Researcher: The target is a type III secretion system chaperone from Methylobacterium. Its site combines several strands with a neighbouring helix and loops.

Target sequence: MERVLEEIMSQIGPMDDDIQTVLRMTDGRWIVRFGEIDVEVEHDPATNRLMFSTLIAPVPPGRAAEVLEALLLYAMAWRETGGVRMALNGPGGAVVQMADVFAPDADARTVVTVARNLAGRVPFWHDFLVAQSQAAGAPQAGAPGSFAFETMIRG

Starting binder: SLFVRISGPEALEVNRKSLRAALDYSEEGLEEAYVAAISEDGSIVWIKLPEDSEEAIEDLRRAVELLEAGSPEAEEAVQEFLDKYGELIAVRR

Modelled complex:
Amino acid sequence: MERVLEEIMSQIGPMDDDIQTVLRMTDGRWIVRFGEIDVEVEHDPATNRLMFSTLIAPVPPGRAAEVLEALLLYAMAWRETGGVRMALNGPGGAVVQMADVFAPDADARTVVTVARNLAGRVPFWHDFLVAQSQAAGAPQAGAPGSFAFETMIRG
Amino acid sequence: SLFVRISGPEALEVNRKSLRAALDYSEEGLEEAYVAAISEDGSIVWIKLPEDSEEAIEDLRRAVELLEAGSPEAEEAVQEFLDKYGELIAVRR
């Protein structure tokens, strides 16, 4: 199991000019660094899939509803995302980008292709989150707490 | 360029960002790192760190800090680090 992934991951460094290093972590994760962007690869034995993830950035305070809506709409567009999906890495956490493949179908080229695709998409999502953070300083239309108004009235 | 020799007379060009990446992850439990070093035959260097290798992490930190500072001692520090922990793996194009 770990030996199959080790065999694959030991081959990928020379396969892409942007891979700077491949790291094996004691917790079973592998890290592929493309320039300044890290892609995590991990085998899930329960599903026998290779799980790929890339950390993007924290959700900007004050813009969580808008960011999360966009991520959910992206998930619905699965026909257009090439198997890429977005998630949070925990409560109040960061936006992560994920993909997966069935491990028996994976080879070194597949791993490089999926990992590079995730790394290539990071600037788009990062720019999106930065734009949301800048918008968080803008005055909102309407009254403060208008969506909480019904709750206060019941009191 | 920074050149080193591992297990032989051949000079290898070390990718300093590969060493930085290994250091960045060293506190999270790094087991192995494939550090890019290029020779005439395309060799790649593996670094294998024991789970409780505080000495190896400190040696790596020293080498990376000297390298990034542009210190005249950097080449020797990187060479000593890779002599202790590095293993050459032949990779064909």
């Amino acid at each position: 199991m770990e030996r199959v992934l080790e065999e694959i991951m030991s081959q990928i460094g020379p396969m892409d000019d942007d891979i700077q290093t491949v790291l094996r972590m004691t917790d079973g994760r592998w890290i592929v660094r493309f320039g300044e962007i890290d892609v995590e690869v991990e085998h899930d034995p329960a599903t026998n899939r290779l799980m790929f993830s890339t950390l993007i950035a924290p959700v900007p305070p004050g813009r969580a509803a808008e960011v999360l809506e966009a991520l959910l709409l992206y998930a619905m567009a699965w026909r257009e995302t090439g198997g890429v999906r977005m998630a949070l890495n925990g409560p109040g956490g960061a936006v992560v980008q994920m993909a997966d493949v069935f491990a028996p179908d994976a080879d070194a080229r597949t791993v490089v292709t999926v990992a590079r695709n995730l790394a290539g998409r990071v600037p788009f999502w990062h720019d999106f989150l930065v734009a949301q953070s800048q918008a968080a300083g803008a005055p909102q239309a309407g009254a403060p707490g208008s969506f909480a108004f019904e709750t206060m009235i019941r009191g | 360029s920074l050149f080193v020799r591992i297990s032989g007379p051949e000079a290898l060009e070390v990718n300093r960002k590969s060493l930085r990446a290994a250091l960045d992850y060293s506190e999270e439990g790094l087991e192995e790192a494939y550090v890019a070093a290029i020779s005439e035959d395309g060799s790649i260097v593996w670094i294998k760190l024991p789970e409780d290798s505080e000495e190896a992490i400190e040696d790596l930190r020293r080498a990376v800090e000297l390298l990034e500072a542009g210190s005249p001692e950097a080449e020797e520090a990187v060479q000593e680090f890779l002599d202790k922990y590095g293993e050459l793996i032949a990779v064909r194009r």

How do they meet?

Modeller: The structures and outcomes here are computed predictions, plausible but never measured. The binder's first strand pairs with the target's backbone at Val22 and Arg24, while its first helix lies across the target's sheet. Each mutant is compared with the baseline, the best design so far.

Researcher: Binder Ala33, in the first strand, only grazes target Val22 and Leu23. Is binding better after A33Q, or not?

Modeller: Not better. It's predicted to be far worse, with no reliable bound arrangement. Glutamine may be too large to fit beside the paired strands.

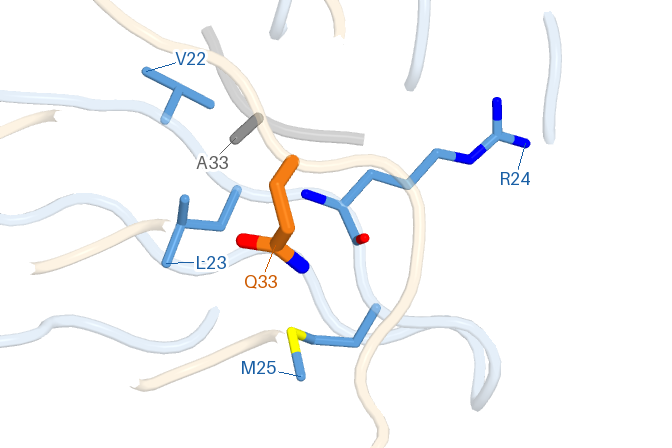
A33Q is overlaid on the baseline pose, with the old side chain gray, the new one orange, and target Val22 to Met25 blue. Here and below, any dashes link polar atoms that lie close in one sampled model; the text follows the consensus of the predictions, so the two can differ.

Researcher: Binder Leu30, in a loop, rests against target Leu23. If we make L30K, do we lose affinity?

Modeller: Yes, predicted affinity falls sharply, and the binder's placement becomes uncertain. Lysine probably brings a charge into a hydrophobic contact.

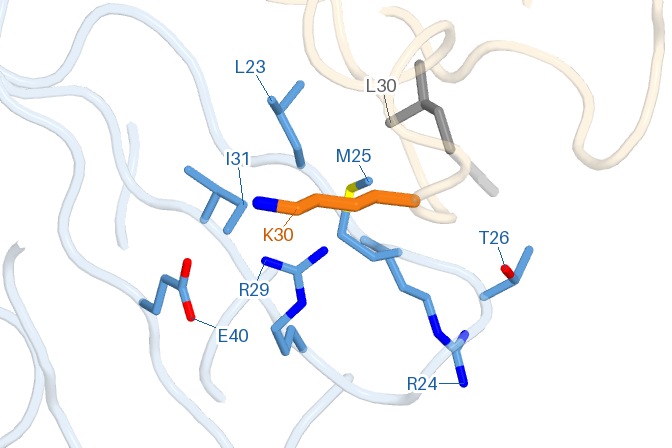
L30K is overlaid on the baseline pose near target Leu23, Met25 and Ile31.

Researcher: Binder Lys17, in the first helix, lies against target Gln20. Does the K17Y mutant lose or gain affinity?

Modeller: It loses a great deal of predicted affinity, and no dependable complex emerges. A rigid ring may fit poorly where flexible lysine sits.

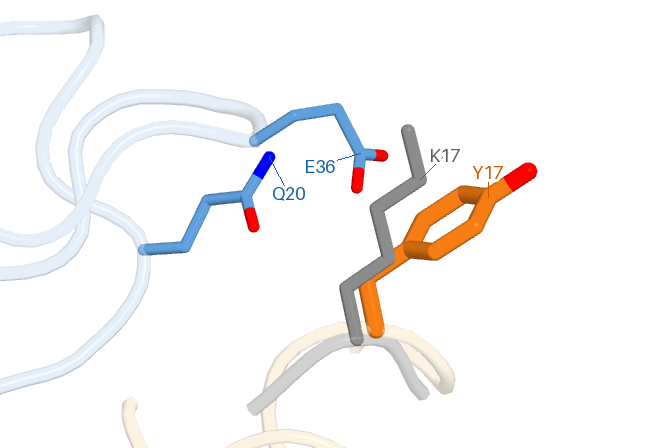
K17Y is overlaid on the baseline pose beside target Gln20 and Glu36.

Researcher: Binder Glu28 ends that helix and forms a salt bridge with target Arg29. Comment on whether E28L favours or disfavours binding.

Modeller: It strongly disfavours modelled binding, leaving the docking unresolved. This helix end may need a polar or acidic side chain.

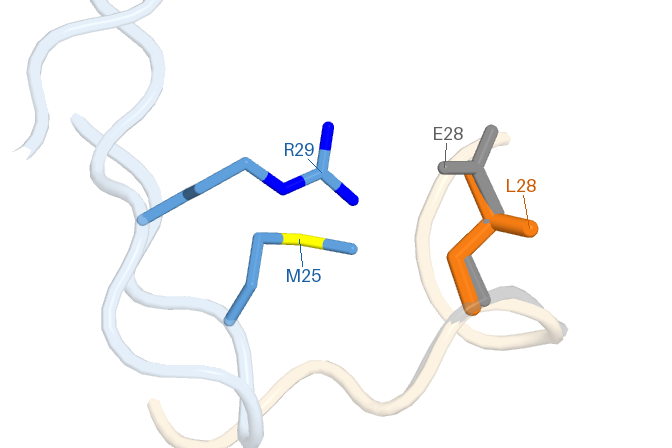
E28L is shown with target Met25 and Arg29.

Researcher: Binder Ala36, in the first strand, just brushes target Gln20. Is binding better after A36R?

Modeller: Far better in the prediction, yes, and this becomes the baseline. Arginine hydrogen-bonds to the backbone of target Asp17 and Ile19. Its reach and positive charge probably suit this acidic loop.

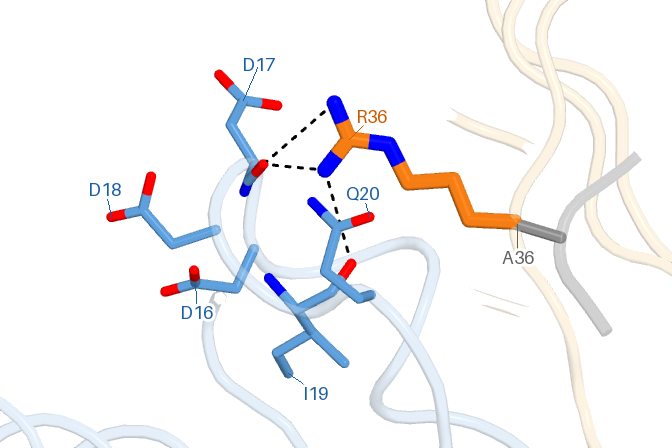
A36R is shown with target Asp16 through Gln20.

Researcher: Binder Asp24, in the helix, forms a salt bridge with target Arg33. Binder Tyr34, in the strand, contacts target Ser10, Val22 and Trp30. If we make D24Q/Y34T, do we lose affinity?

Modeller: Yes, computed affinity falls. Gln24 hydrogen-bonds to Arg33, and Thr34 keeps only the backbone bond to Val22. Other contacts go too, including binder Glu32's salt bridge to target Arg24. Lost aromatic packing or lost charge pairing could be responsible, but the edits aren't separated.

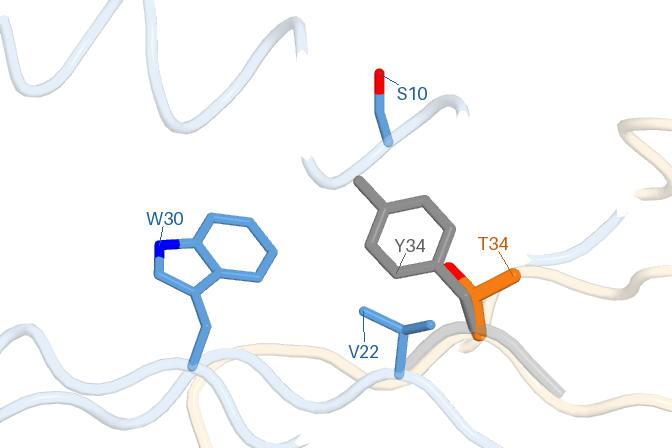
Y34T is shown with target Ser10, Val22 and Trp30.

Researcher: On the binder's helix, Ala21 nestles against target Thr21 and Arg33, beside Asp24's salt bridge. Does A21V/D24E lose or gain affinity against the baseline?

Modeller: It loses predicted affinity. Val21 touches Arg33 but no longer Thr21, and Glu24 hardly reaches Arg33, although binder Lys17 gains a salt bridge to target Glu36. The added bulk may shift the helix.

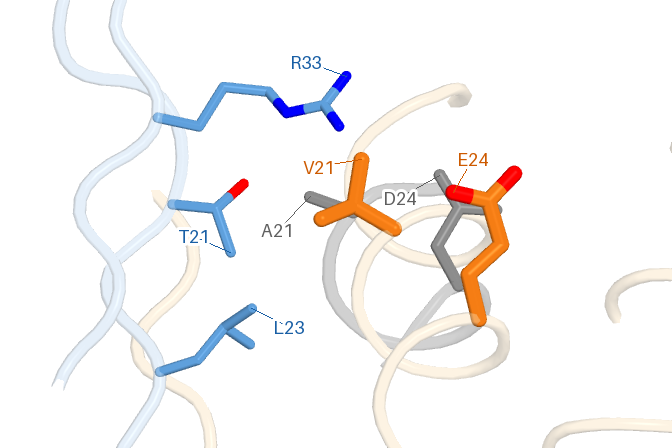
A21V/D24E is shown with target Thr21, Leu23 and Arg33.

Researcher: Binder Tyr25, also in the helix, covers target Leu23, Met25 and Ile31 and hydrogen-bonds to Asp38. Binder Glu28 pairs with target Arg29. Does Y25R/E28D favour or disfavour binding?

Modeller: It heavily disfavours predicted binding. Arg25 keeps the hydrophobic contacts and forms a salt bridge with Asp38, but sits near target Arg29 and Arg33. Asp28 merely skims Met25. Repulsion among the arginines is a plausible cost, though both edits could contribute.

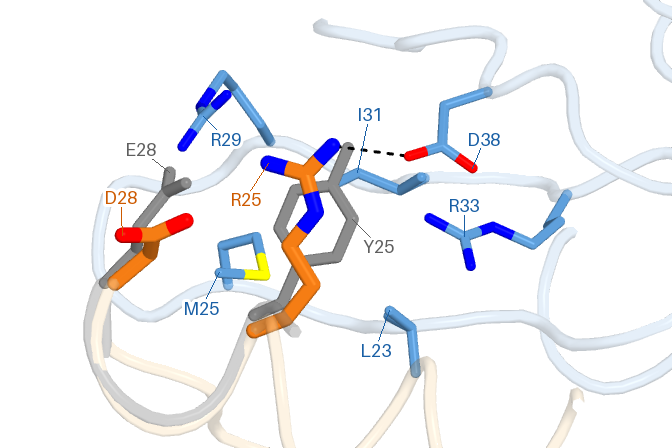
Y25R/E28D is shown with target Leu23, Met25, Arg29, Ile31, Arg33 and Asp38.

Researcher: Binder Ser18, in the helix, hydrogen-bonds to the backbone of target Gln20. Is binding better after S18T, or not?

Modeller: No, it's predicted to be much worse. Thr18 presses against Gln20 and bonds through its backbone to target Thr21, while binder Lys17 leaves Gln20 for target Glu36. The extra methyl group may crowd a tight spot.

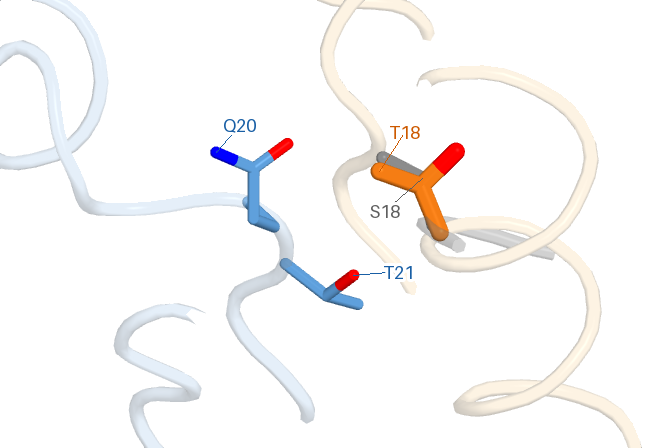
S18T is shown with target Gln20 and Thr21.

Researcher: S18A/E31L changes that serine along with binder Glu31, a strand residue that holds target Arg24 through backbone pairing, packing and a salt bridge. Do we lose affinity?

Modeller: No, we gain predicted affinity, and both edits join A36R in the baseline. Ala18's backbone bonds to target Thr21. Leu31 gives up the salt bridge but keeps the backbone pairing and lies against target Arg24, Met25 and Thr26. A compact residue at 18, broader packing at 31, or both may explain the gain.

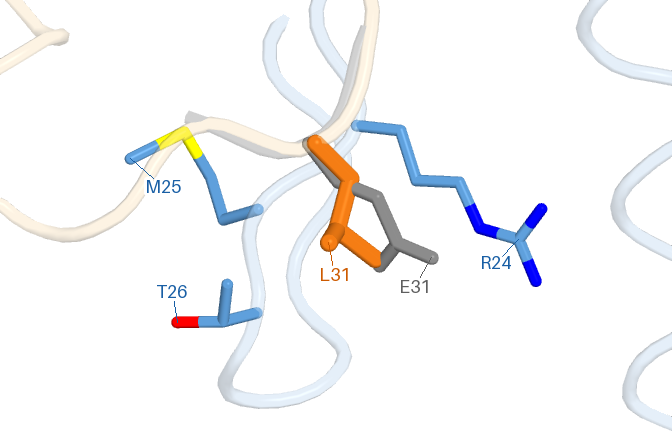
E31L is shown with target Arg24, Met25 and Thr26.

Researcher: Binder Asp24 still pairs with target Arg33. Does D24E alone lose or gain affinity?

Modeller: Neither. Predicted affinity is about the same, so Asp24 stays. Glutamate keeps the salt bridge, so either acid seems to serve. That casts suspicion on valine in A21V/D24E, though the baseline differs.

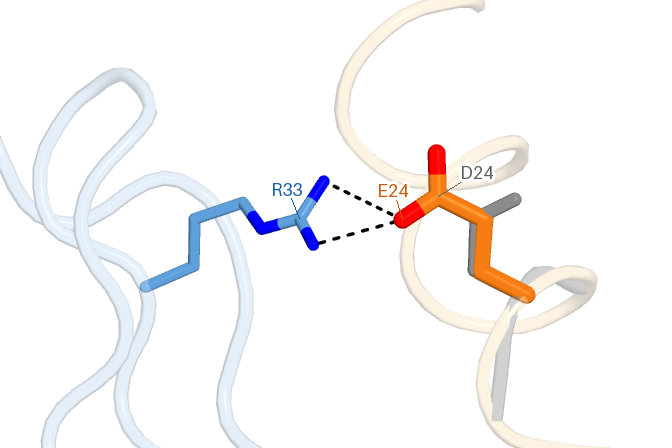
D24E is shown with target Arg33.

Researcher: Binder Tyr25 spans target Leu23, Met25, Ile31 and Asp38. Comment on whether Y25D favours or disfavours binding.

Modeller: It greatly disfavours modelled binding. Asp25 gains a salt bridge to target Arg33 but retains only Leu23 of those four partners, and binder Ala18, Ala21 and Glu28 lose contacts too. This largely hydrophobic patch apparently suits a neutral ring better than either charge.

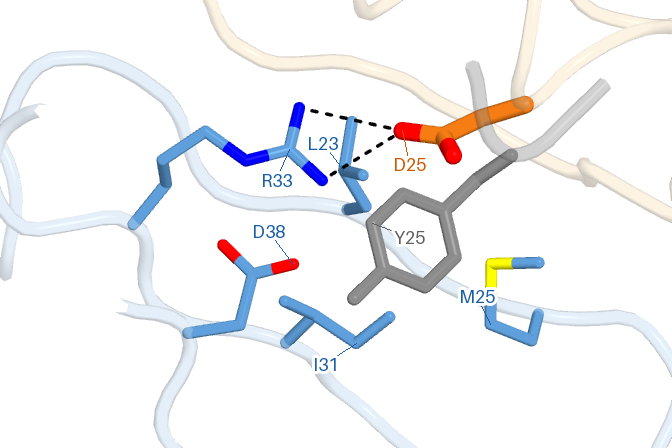
Y25D is shown with target Leu23, Met25, Ile31, Arg33 and Asp38.

Researcher: Binder Glu28 has its salt bridge to target Arg29. Is binding better after E28D alone?

Modeller: Not better; it's essentially unchanged in the prediction, and Glu28 stays. Asp28 loses the bridge and only grazes target Met25 and Thr26. The bridge therefore looks dispensable, so leucine's problem may be its hydrophobicity. This also points to Y25R as the likelier burden in Y25R/E28D.

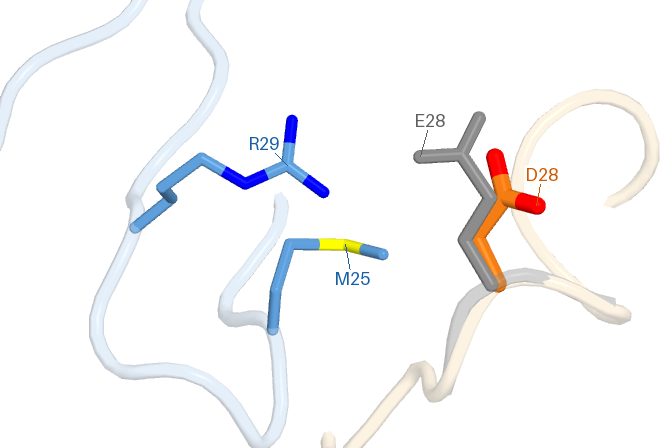
E28D is shown with target Met25 and Arg29.

Researcher: Binder Lys17 leans on target Gln20. If we make K17S, do we lose affinity?

Modeller: Yes, expected affinity drops steeply. Ser17's backbone bonds to target Arg33, and binder Arg36 gains a salt bridge to target Asp17, but binder Ala18 and Ala21 both lose target Thr21. Given the tyrosine result, a long, flexible side chain may help seat the helix.

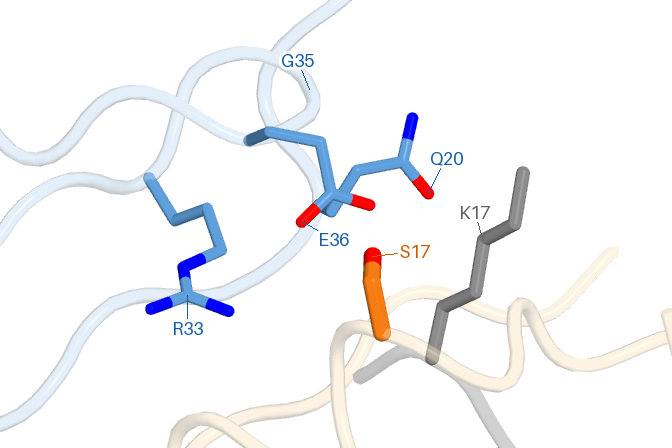
K17S is shown with target Gln20, Arg33, Gly35 and Glu36.

Researcher: Binder Pro9, in the first helix, and Glu87, in the third strand, have no lasting contact with the target. Does P9E/E87K lose or gain affinity?

Modeller: It loses predicted affinity by a wide margin. Neither new residue engages the target, and binder Ala18 loses its bond to target Thr21. The contacts don't explain so large an effect.

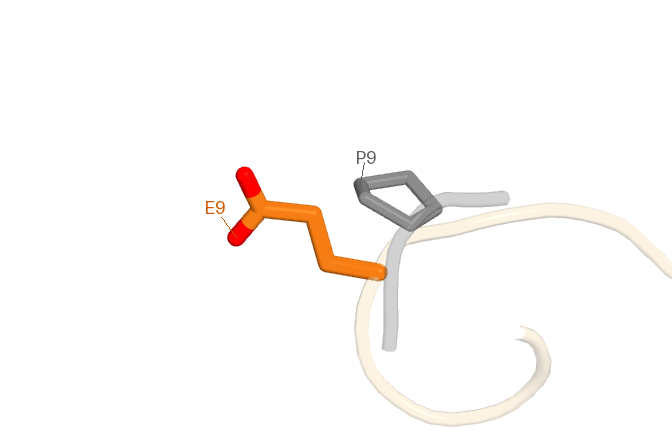
P9E is shown with no target residue near enough to draw.

Researcher: Binder Gly29, in the loop after the first helix, hydrogen-bonds through its backbone to target Thr26. Does G29Y favour or disfavour binding?

Modeller: It strongly disfavours computed binding. Tyr29 keeps those bonds and adds packing against Thr26, so the contacts offer no explanation. Perhaps the turn needs backbone angles that glycine adopts more easily.

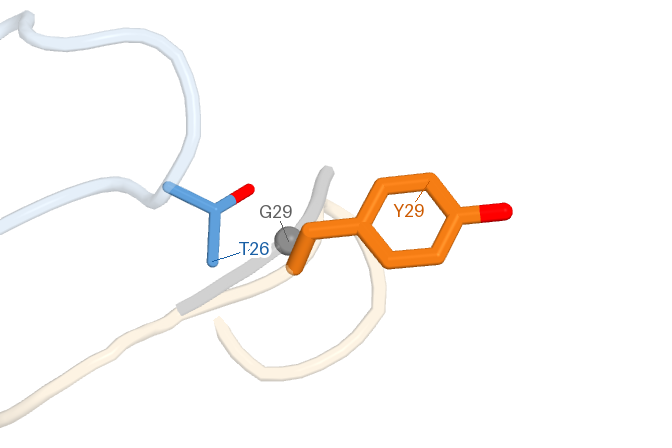
G29Y is shown with target Thr26.

Researcher: Which design is best overall?

Modeller: The one carrying S18A/E31L/A36R, which is predicted to bind far better than the start, with a confidently modelled interface.

Its sequence is: SLFVRISGPEALEVNRKALRAALDYSEEGLLEAYVRAISEDGSIVWIKLPEDSEEAIEDLRRAVELLEAGSPEAEEAVQEFLDKYGELIAVRR

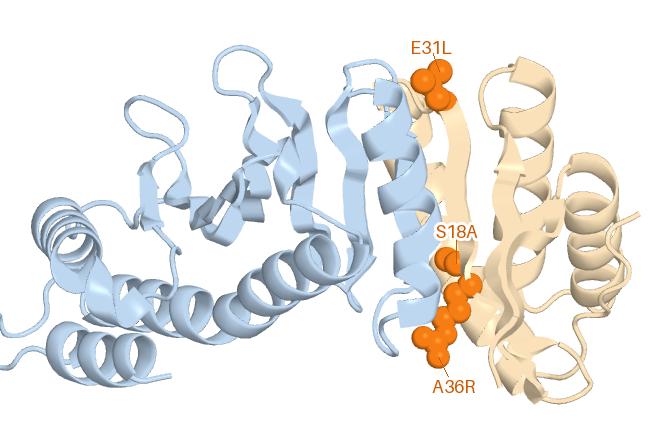
The final complex is shown with the target pale blue, the binder pale orange, and side chains that differ from the start as orange spheres.

Researcher: What does this target want from a binder?

Modeller: The predictions favour a strand paired with the target's backbone at Gln20, Val22 and Arg24. On that strand, arginine at 36, reaching the target's acidic loop, is the one gain traced to a single edit. Position 33 seems to need a small residue. Leu31 and Tyr34 supply packing, though the evidence for each comes from paired edits.

On the binder's helix, they favour flexible Lys17, small residues at 18 and 21, and Tyr25 over target Leu23, Met25 and Ile31. Either acid serves at 24, facing target Arg33, and at 28. The following loop does best with Gly29 and hydrophobic Leu30.

They argue against extra bulk at binder positions 18, 29 and 33, charge at 25 or 30, leucine at 28, and tyrosine or serine at 17. Even edits away from the interface can be costly, and an added contact alone is no assurance of better predicted binding.